Mutations in a minibinder against heme utilization protein

The target was heme utilization protein: MEATMIRQAAVVLAAVGSVMAAGMAQAASFDGNWSVLLTTSKGNCDKAYRFPVLVSGGRISYAGQSGATAQGGVNPSGQVSARFARGGDTLAASGRVKGDFGMGTWQSPTRECAGSWTAEKR

The starting binder was: QSEVFKEMMKYAKREAIKNGLSAKKIKILLELLEENAPFLPAEYFENFDPNDKDGPFAKQVKQLIAMMKRQ

The two are predicted to dock like this:
Amino acid sequence: MEATMIRQAAVVLAAVGSVMAAGMAQAASFDGNWSVLLTTSKGNCDKAYRFPVLVSGGRISYAGQSGATAQGGVNPSGQVSARFARGGDTLAASGRVKGDFGMGTWQSPTRECAGSWTAEKR
Amino acid sequence: QSEVFKEMMKYAKREAIKNGLSAKKIKILLELLEENAPFLPAEYFENFDPNDKDGPFAKQVKQLIAMMKRQ
């Protein structure tokens, strides 16, 4: 007499698939070309510096001509996390966007500077 | 949210009205500030004085308003 293992619970496989779709649809709401203004509040960096950024699929890239690079993104709720680099200098920025506007703070450990940023969608 | 932050929001709204921002832009400004509140530098709260236009929060509000006026 042999015990037959039939009817394994299939419940485990049904819960996996629903999370991905909502994030993709909301990321596009902040896509576009942005003009970012950095203002220095600590350290001897330039008082103000403006540069363009492209947001595509919620991903941030540097869109200017200075040879800087950018990494990071904007999530569907408008939270910004980005890192910019050029040569040996780095800058980390965080904040939020809403509609066509954004604000936040930045810091550069390599330049020993910090400040705030604003952004407008062009 | 702290009582200092409530005063900071009242200050920002007053400055936005004074500078002629539309109702739509005032709403966006206040929502941006409220959503950023957990991430604002501690010195914004510690040094806030509504009569000091050169304080760090007042300066960022000024920059935001100037940007929003250009659009």
């Amino acid at each position: 007499m042999e015990a037959t293992m039939i009817r394994q619970a299939a419940v485990v496989l049904a819960a996996v698939g629903s999370v991905m779709a909502a994030g993709m649809a909301q990321a596009a709401s902040f896509d576009g070309n942005w003009s970012v203004l950095l203002t220095t509040s600590k350290g001897n960096c330039d008082k103000a510096y403006r540069f363009p950024v492209l947001v595509s699929g919620g991903r941030i890239s540097y869109a200017g001509q200075s040879g800087a690079t950018a990494q990071g993104g904007v999530n569907p709720s408008g939270q910004v996390s980005a890192r910019f680099a050029r040569g040996g200098d780095t800058l980390a920025a965080s904040g939020r966007v809403k509609g066509d506007f954004g604000m936040g703070t930045w810091q550069s450990p390599t330049r020993e500077c910090a400040g705030s940023w604003t952004a407008e969608k062009r | 949210q702290s009582e200092v932050f409530k005063e900071m929001m009242k200050y920002a709204k007053r400055e936005a009205i004074k500078n002629g921002l539309s109702a739509k832009k005032i709403k966006i400004l206040l929502e941006l500030l409220e959503e950023n509140a957990p991430f604002l530098p501690a010195e914004y709260f510690e040094n806030f004085d509504p009569n000091d236009k050169d304080g760090p929060f007042a300066k960022q509000v000024k920059q935001l308003i100037a940007m929003m006026k250009r659009q």

All structures and changes in binding described here came from computational prediction, not from laboratory measurement.

The first variant, M67A in binder helix 4, was predicted to bind better than the starting design. The methionine had stretched across target F101, T118, A119 and E120, whereas alanine reached only F101 and E120. Nearby, binder Q63 came to rest against target L37, although binder I28 left target F101 and binder Q71 lost its hydrogen bond to target E120. The smaller side chain may have let the helix settle more comfortably on the target's strands. This variant became the parent sequence.

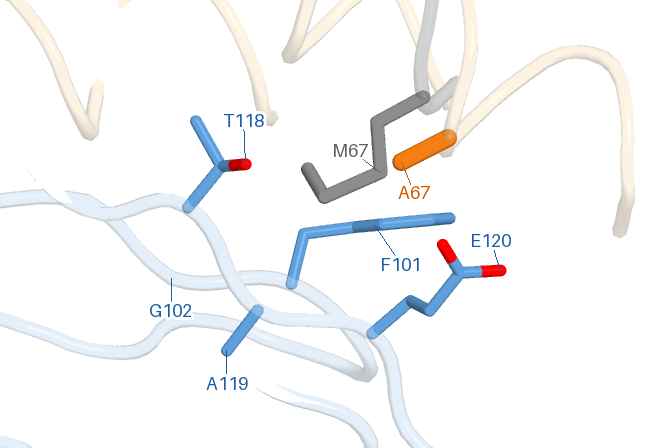
M67A beside target F101, T118, A119 and E120, with the old side chain in gray, the new one in orange and target residues in blue. In every panel, a dashed line is a polar contact in that particular model; some don't hold up in repeat predictions, and the text doesn't count them.

With Q63N, a turn earlier in the same helix, computed binding went up. Both amides lay against target L37 and hydrogen-bonded to target T39, so the shorter one perhaps simply fitted the gap better. Elsewhere, binder E43 gained a salt bridge to target K42, and binder N36 lost contact with target R96. The mutation was carried forward.

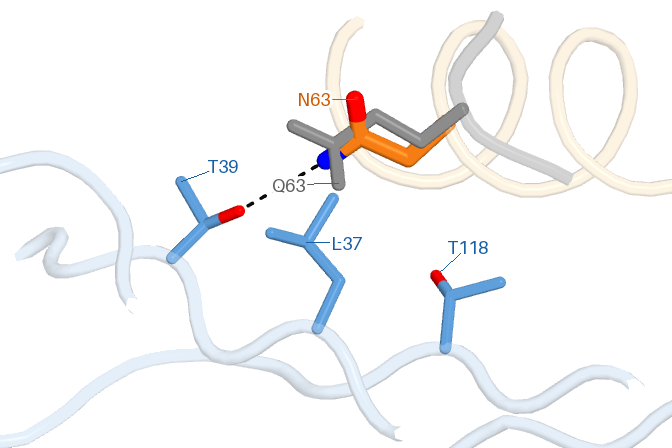
Q63N with target L37, T39 and T118.

N36A, in helix 2, left computed binding about level with the parent sequence and was not kept. Alanine leaned on target M103 as the asparagine had, which suggested that the amide added little there.

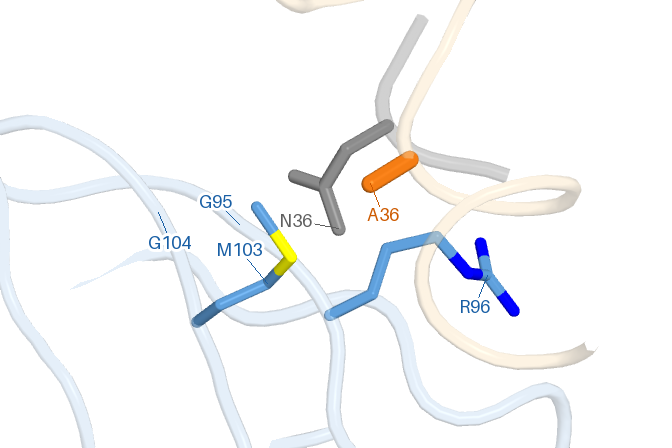
N36A with target G95, R96, M103 and G104.

The helix 2 variant I28T was predicted to bind about as well as the parent sequence, which stayed in place. Threonine, branched at its beta carbon like isoleucine, preserved the contact with target K98.

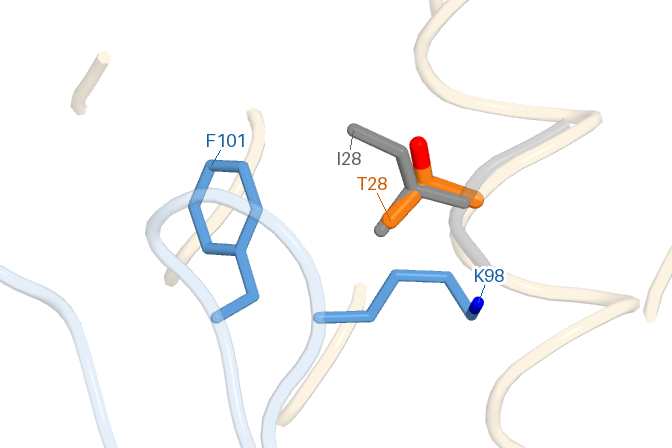
I28T near target K98 and F101.

Q71Y, at the binder's C terminus, sent computed binding down. The glutamine had touched target F101 and hydrogen-bonded to the backbone of target K121. Tyrosine stayed on F101 but lay against target D100 and hydrogen-bonded to it instead. A bond to that loop residue was probably a poorer anchor than one to the strand backbone. Glutamine was retained.

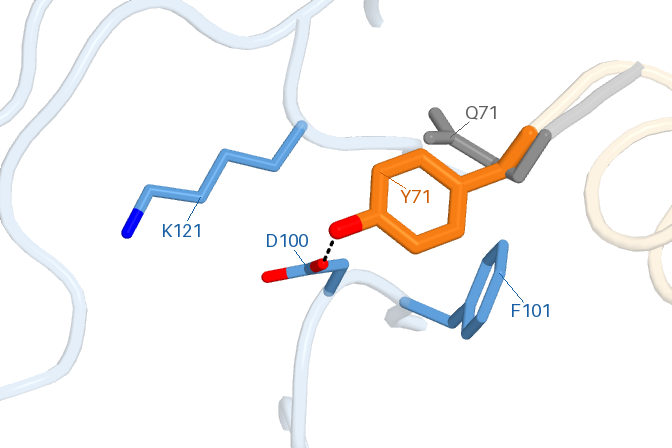
Q71Y with target D100, F101 and K121, the old binder superimposed on the new pose.

Computed binding hardly moved with E35Q in helix 2. The glutamate had formed salt bridges with target R96 and K98, while glutamine rested on R96 and hydrogen-bonded to it. A neutral polar group seemed an adequate partner for this basic patch, but the mutation was not adopted.

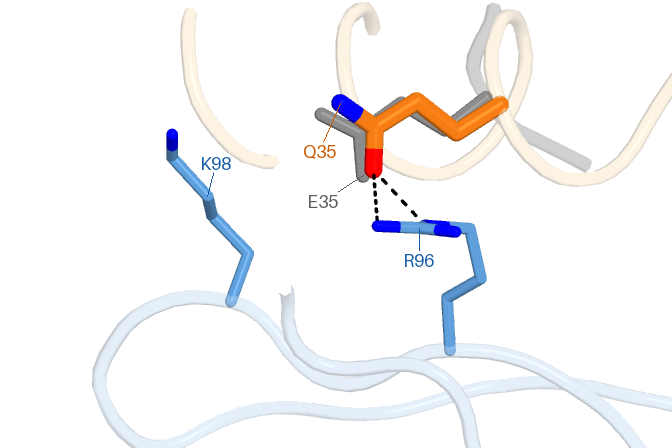
E35Q facing target R96 and K98.

E43D, in helix 3, made no appreciable difference to predicted binding and was set aside. The shorter aspartate lost the salt bridge to target K42 and found no other lasting contact, so that ion pair was probably worth little.

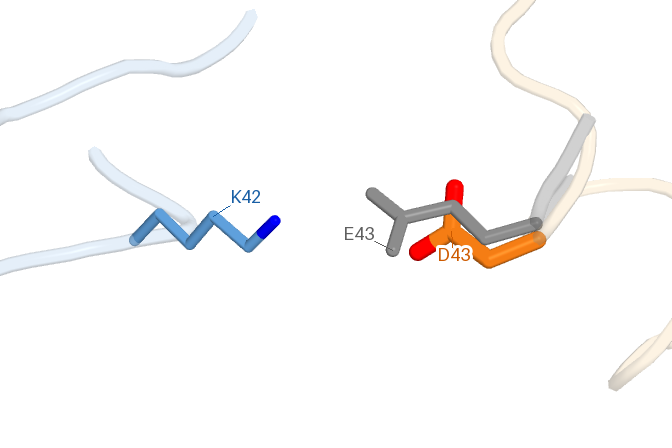
E43D and target K42.

In helix 2, E31D left computed binding essentially unchanged. Aspartate still lay against target K98 and paired with its charge. The salt bridges from binder E35 to target R96 and from binder E43 to target K42 disappeared at no evident cost. The parent sequence kept its glutamate.

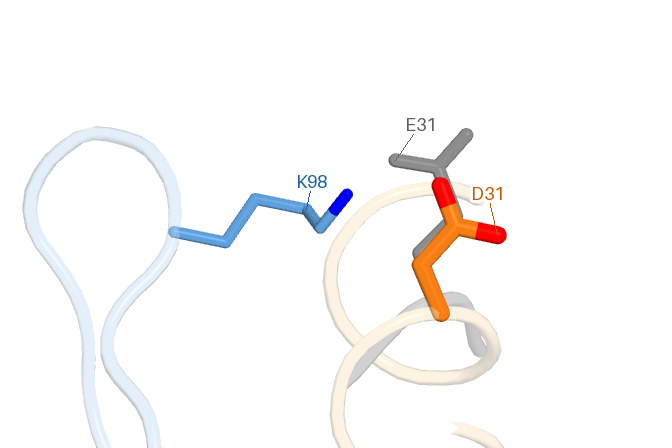
E31D beside target K98.

The E35Y variant was predicted to bind much like the parent sequence and was not taken forward. Tyrosine gave up the salt bridges but stayed against target R96 and reached target Q79, with which it hydrogen-bonded. Binder N36 also gained a hydrogen bond to the backbone of target M103. These additions may have balanced the losses, which included the contact between binder P41 and target T105.

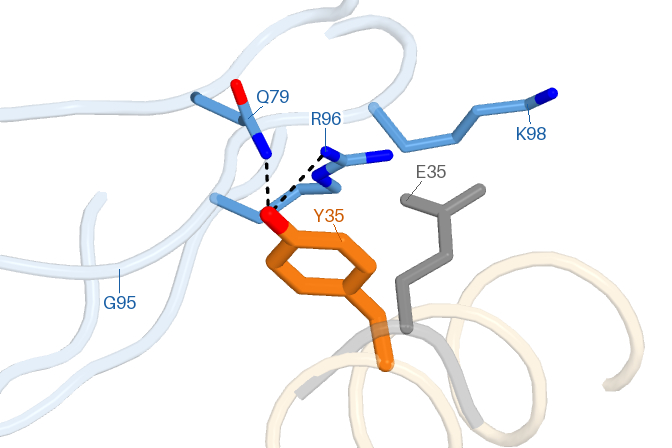
E35Y with target Q79, R96 and K98.

With E31Q, computed binding held steady, and the parent sequence was unchanged. Glutamine remained against target K98 without a salt bridge, suggesting that the charge at binder position 31 was dispensable.

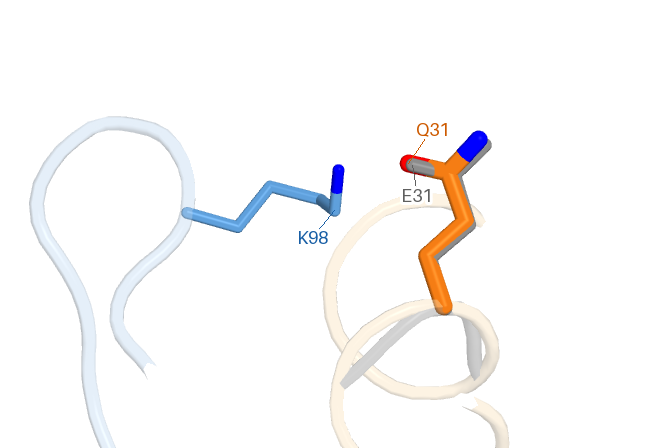
E31Q next to target K98.

E31F gave about the same predicted binding as the parent sequence and was not kept. The ring lay against target R96 and K98, whose long aliphatic stems can accommodate a nonpolar neighbour. Salt bridges to K98 were lost, while binder I28 regained target F101 and binder N36 hydrogen-bonded to the backbone of target M103, apparently an even trade.

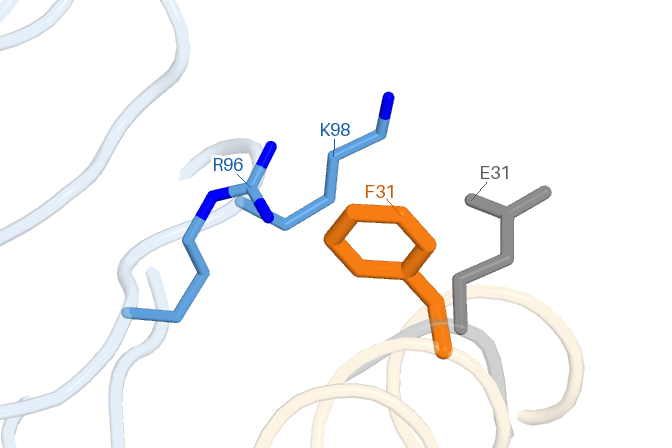
E31F with target R96 and K98.

For N36D, computed binding was again similar. Where asparagine had sat against target M103, aspartate only grazed that residue and target G95, R96 and G104. Putting a negative charge near the arginine produced no salt bridge, and asparagine stayed.

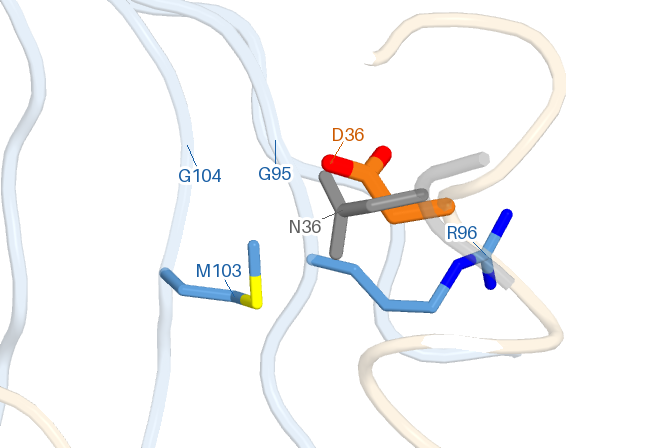
N36D among target G95, R96, M103 and G104.

The helix 3 variant Y44W was predicted to bind better. Tyrosine had only brushed target S116, whereas tryptophan packed against it, although binder P41 lost its contact with target T105. The larger indole probably spanned a gap to the strand that the phenol could not fill. Y44W joined M67A/Q63N in the parent sequence.

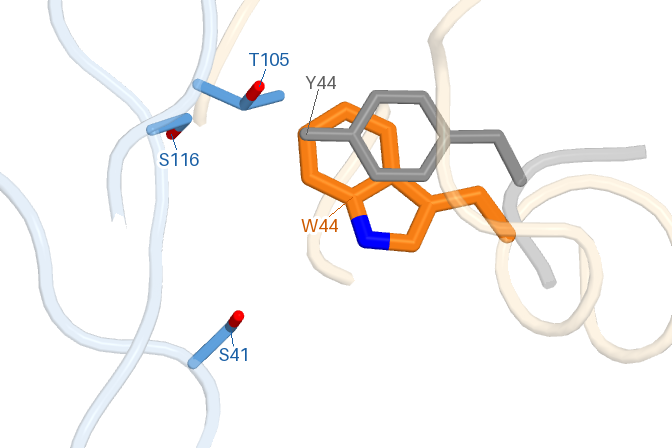
Y44W with target S41, T105 and S116.

Computed binding went down with L40A, in the loop between helices 2 and 3. Leucine had made only glancing contact with target T105, and alanine made none that persisted. The more telling changes lay elsewhere: binder W44 shifted from target S116 to M103, and binder Q60 lost its hydrogen bonds to target S116 and the G104 backbone. The leucine, which was retained, may therefore have helped to position other interface residues.

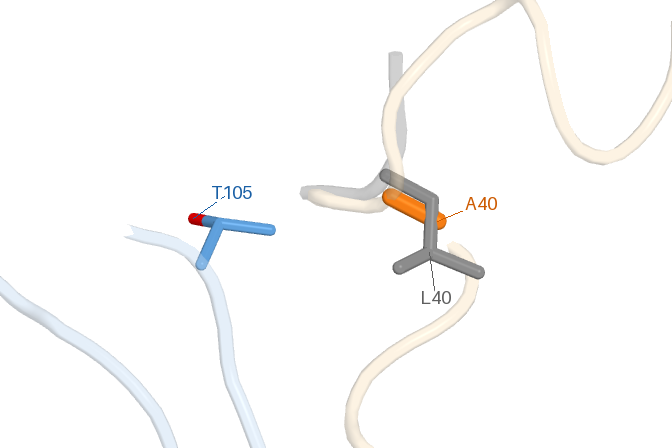
L40A near target T105.

M9L, in helix 1, had no clear effect on predicted binding and was not adopted. Neither side chain made sustained contact with the target, consistent with a conservative hydrophobic swap away from the interface.

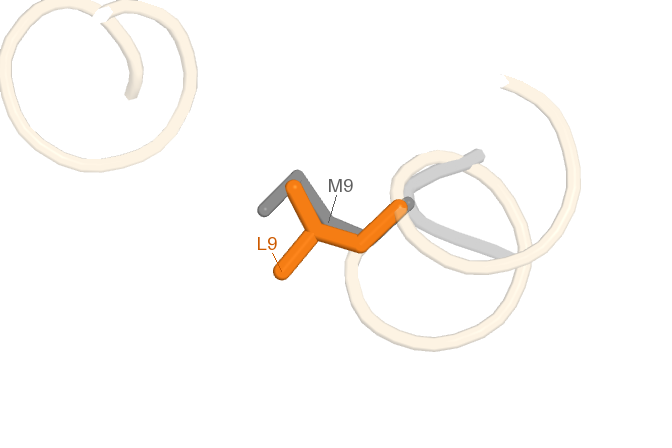
M9L, with no target residue close enough to be drawn.

E31D was tried again, now on the parent sequence containing W44, and computed binding stayed about the same. As before, aspartate preserved both the packing and the salt bridge with target K98, and the mutation was left out.

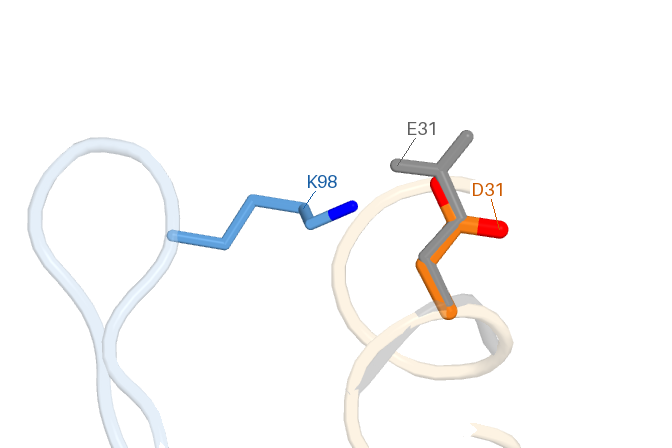
E31D with target K98.

The helix 2 variant L32W was predicted to bind far worse. Leucine had nestled among target R96, V97, K98, F101, G102 and M103. With tryptophan, the binder could not be placed reliably on the target, so there were no new contacts to interpret. Most likely the indole was too bulky for a site that leucine already filled. The variant was discarded.

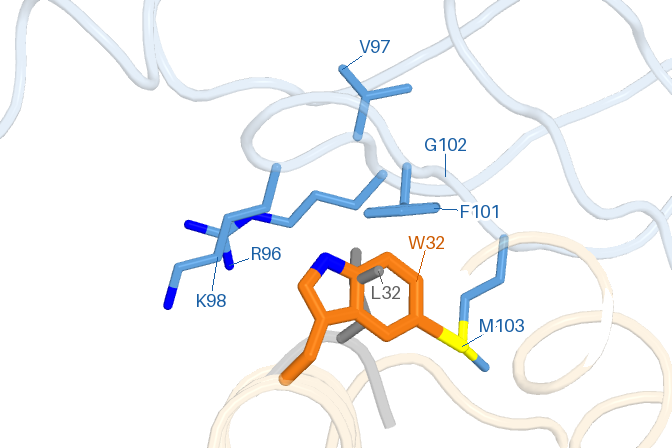
L32W with target R96, V97, K98, F101, G102 and M103.

E35I lowered computed binding and was dropped. Isoleucine still touched target R96 but formed no salt bridges, and binder L32 lost its contact with that arginine while binder N36 gained one. Loss of charge alone was an unlikely cause, since glutamine and tyrosine had been tolerated. Both of those could hydrogen-bond, however, whereas isoleucine could not, and its beta branch may also have disturbed the packing of L32.

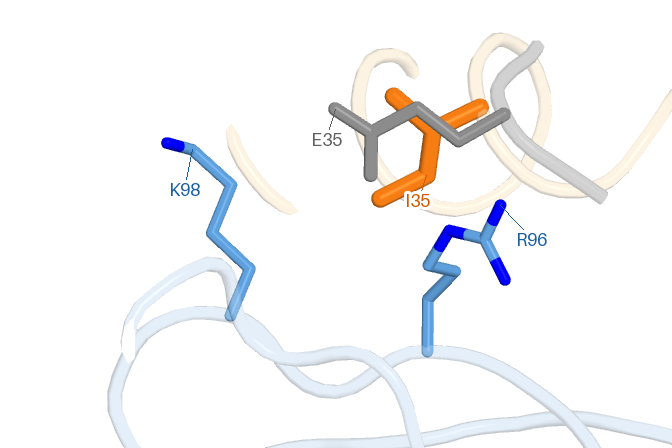
E35I beside target R96 and K98.

With I28S, the binder was predicted to bind worse, so isoleucine stayed. Serine no longer held on to target K98, and the loss extended along helix 2, as binder L32 came off K98 and binder E35 stopped packing against target R96. Given that threonine had been tolerated, position 28 seemed to need enough bulk to reach the lysine.

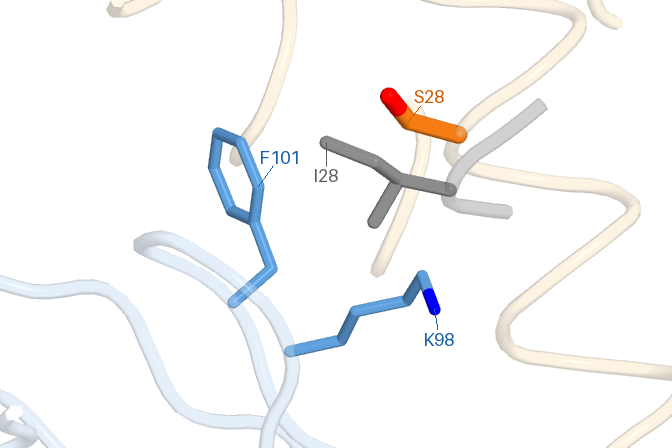
I28S with target K98 and F101.

The best design overall was Y44W/Q63N/M67A, which had a confidently modelled interface and was predicted to bind far better than the starting binder. Its sequence was: QSEVFKEMMKYAKREAIKNGLSAKKIKILLELLEENAPFLPAEWFENFDPNDKDGPFAKQVKNLIAAMKRQ

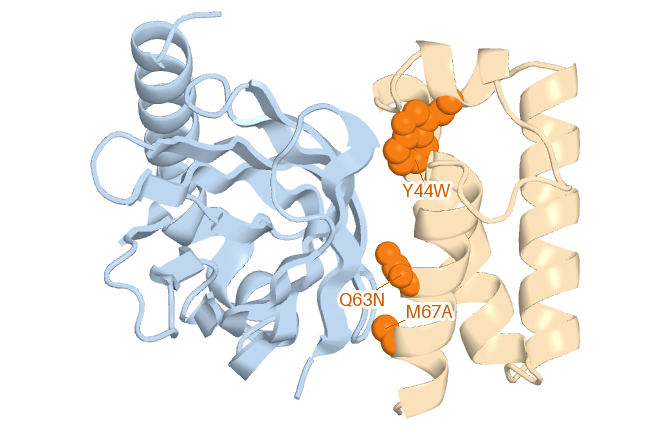
The final complex, with the target in pale blue, the binder in pale orange and the side chains that differ from the start as orange spheres.

Taken together, the predictions favored a binder that laid helices 2 and 4 across the target's strands, with binder L32, L33, L64 and M68 covering the nonpolar surface around target F101 and M103. Of these only L32 was varied, and leucine was strongly preferred to tryptophan. Polar anchors surrounded that patch: binder Q60 bonded to target S116 and the backbone of G104 and W117, binder R70 paired with target E120, and binder Q71 held the backbone of target K121. The predicted gains came from a small side chain at binder position 67, a short amide at 63 facing target L37 and T39, and a large aromatic at 44 over target S116.

Along target R96 and K98, the predictions favored a branched side chain at binder position 28 and one able to hydrogen-bond at 35, while individual salt bridges mattered little. Binder positions 31, 36 and 43 accepted every replacement tried, without predicted benefit. The changes to avoid, by the same predictions, were tryptophan at 32 above all, then serine at 28, isoleucine at 35, tyrosine at 71 and trimming the loop leucine at 40 to alanine.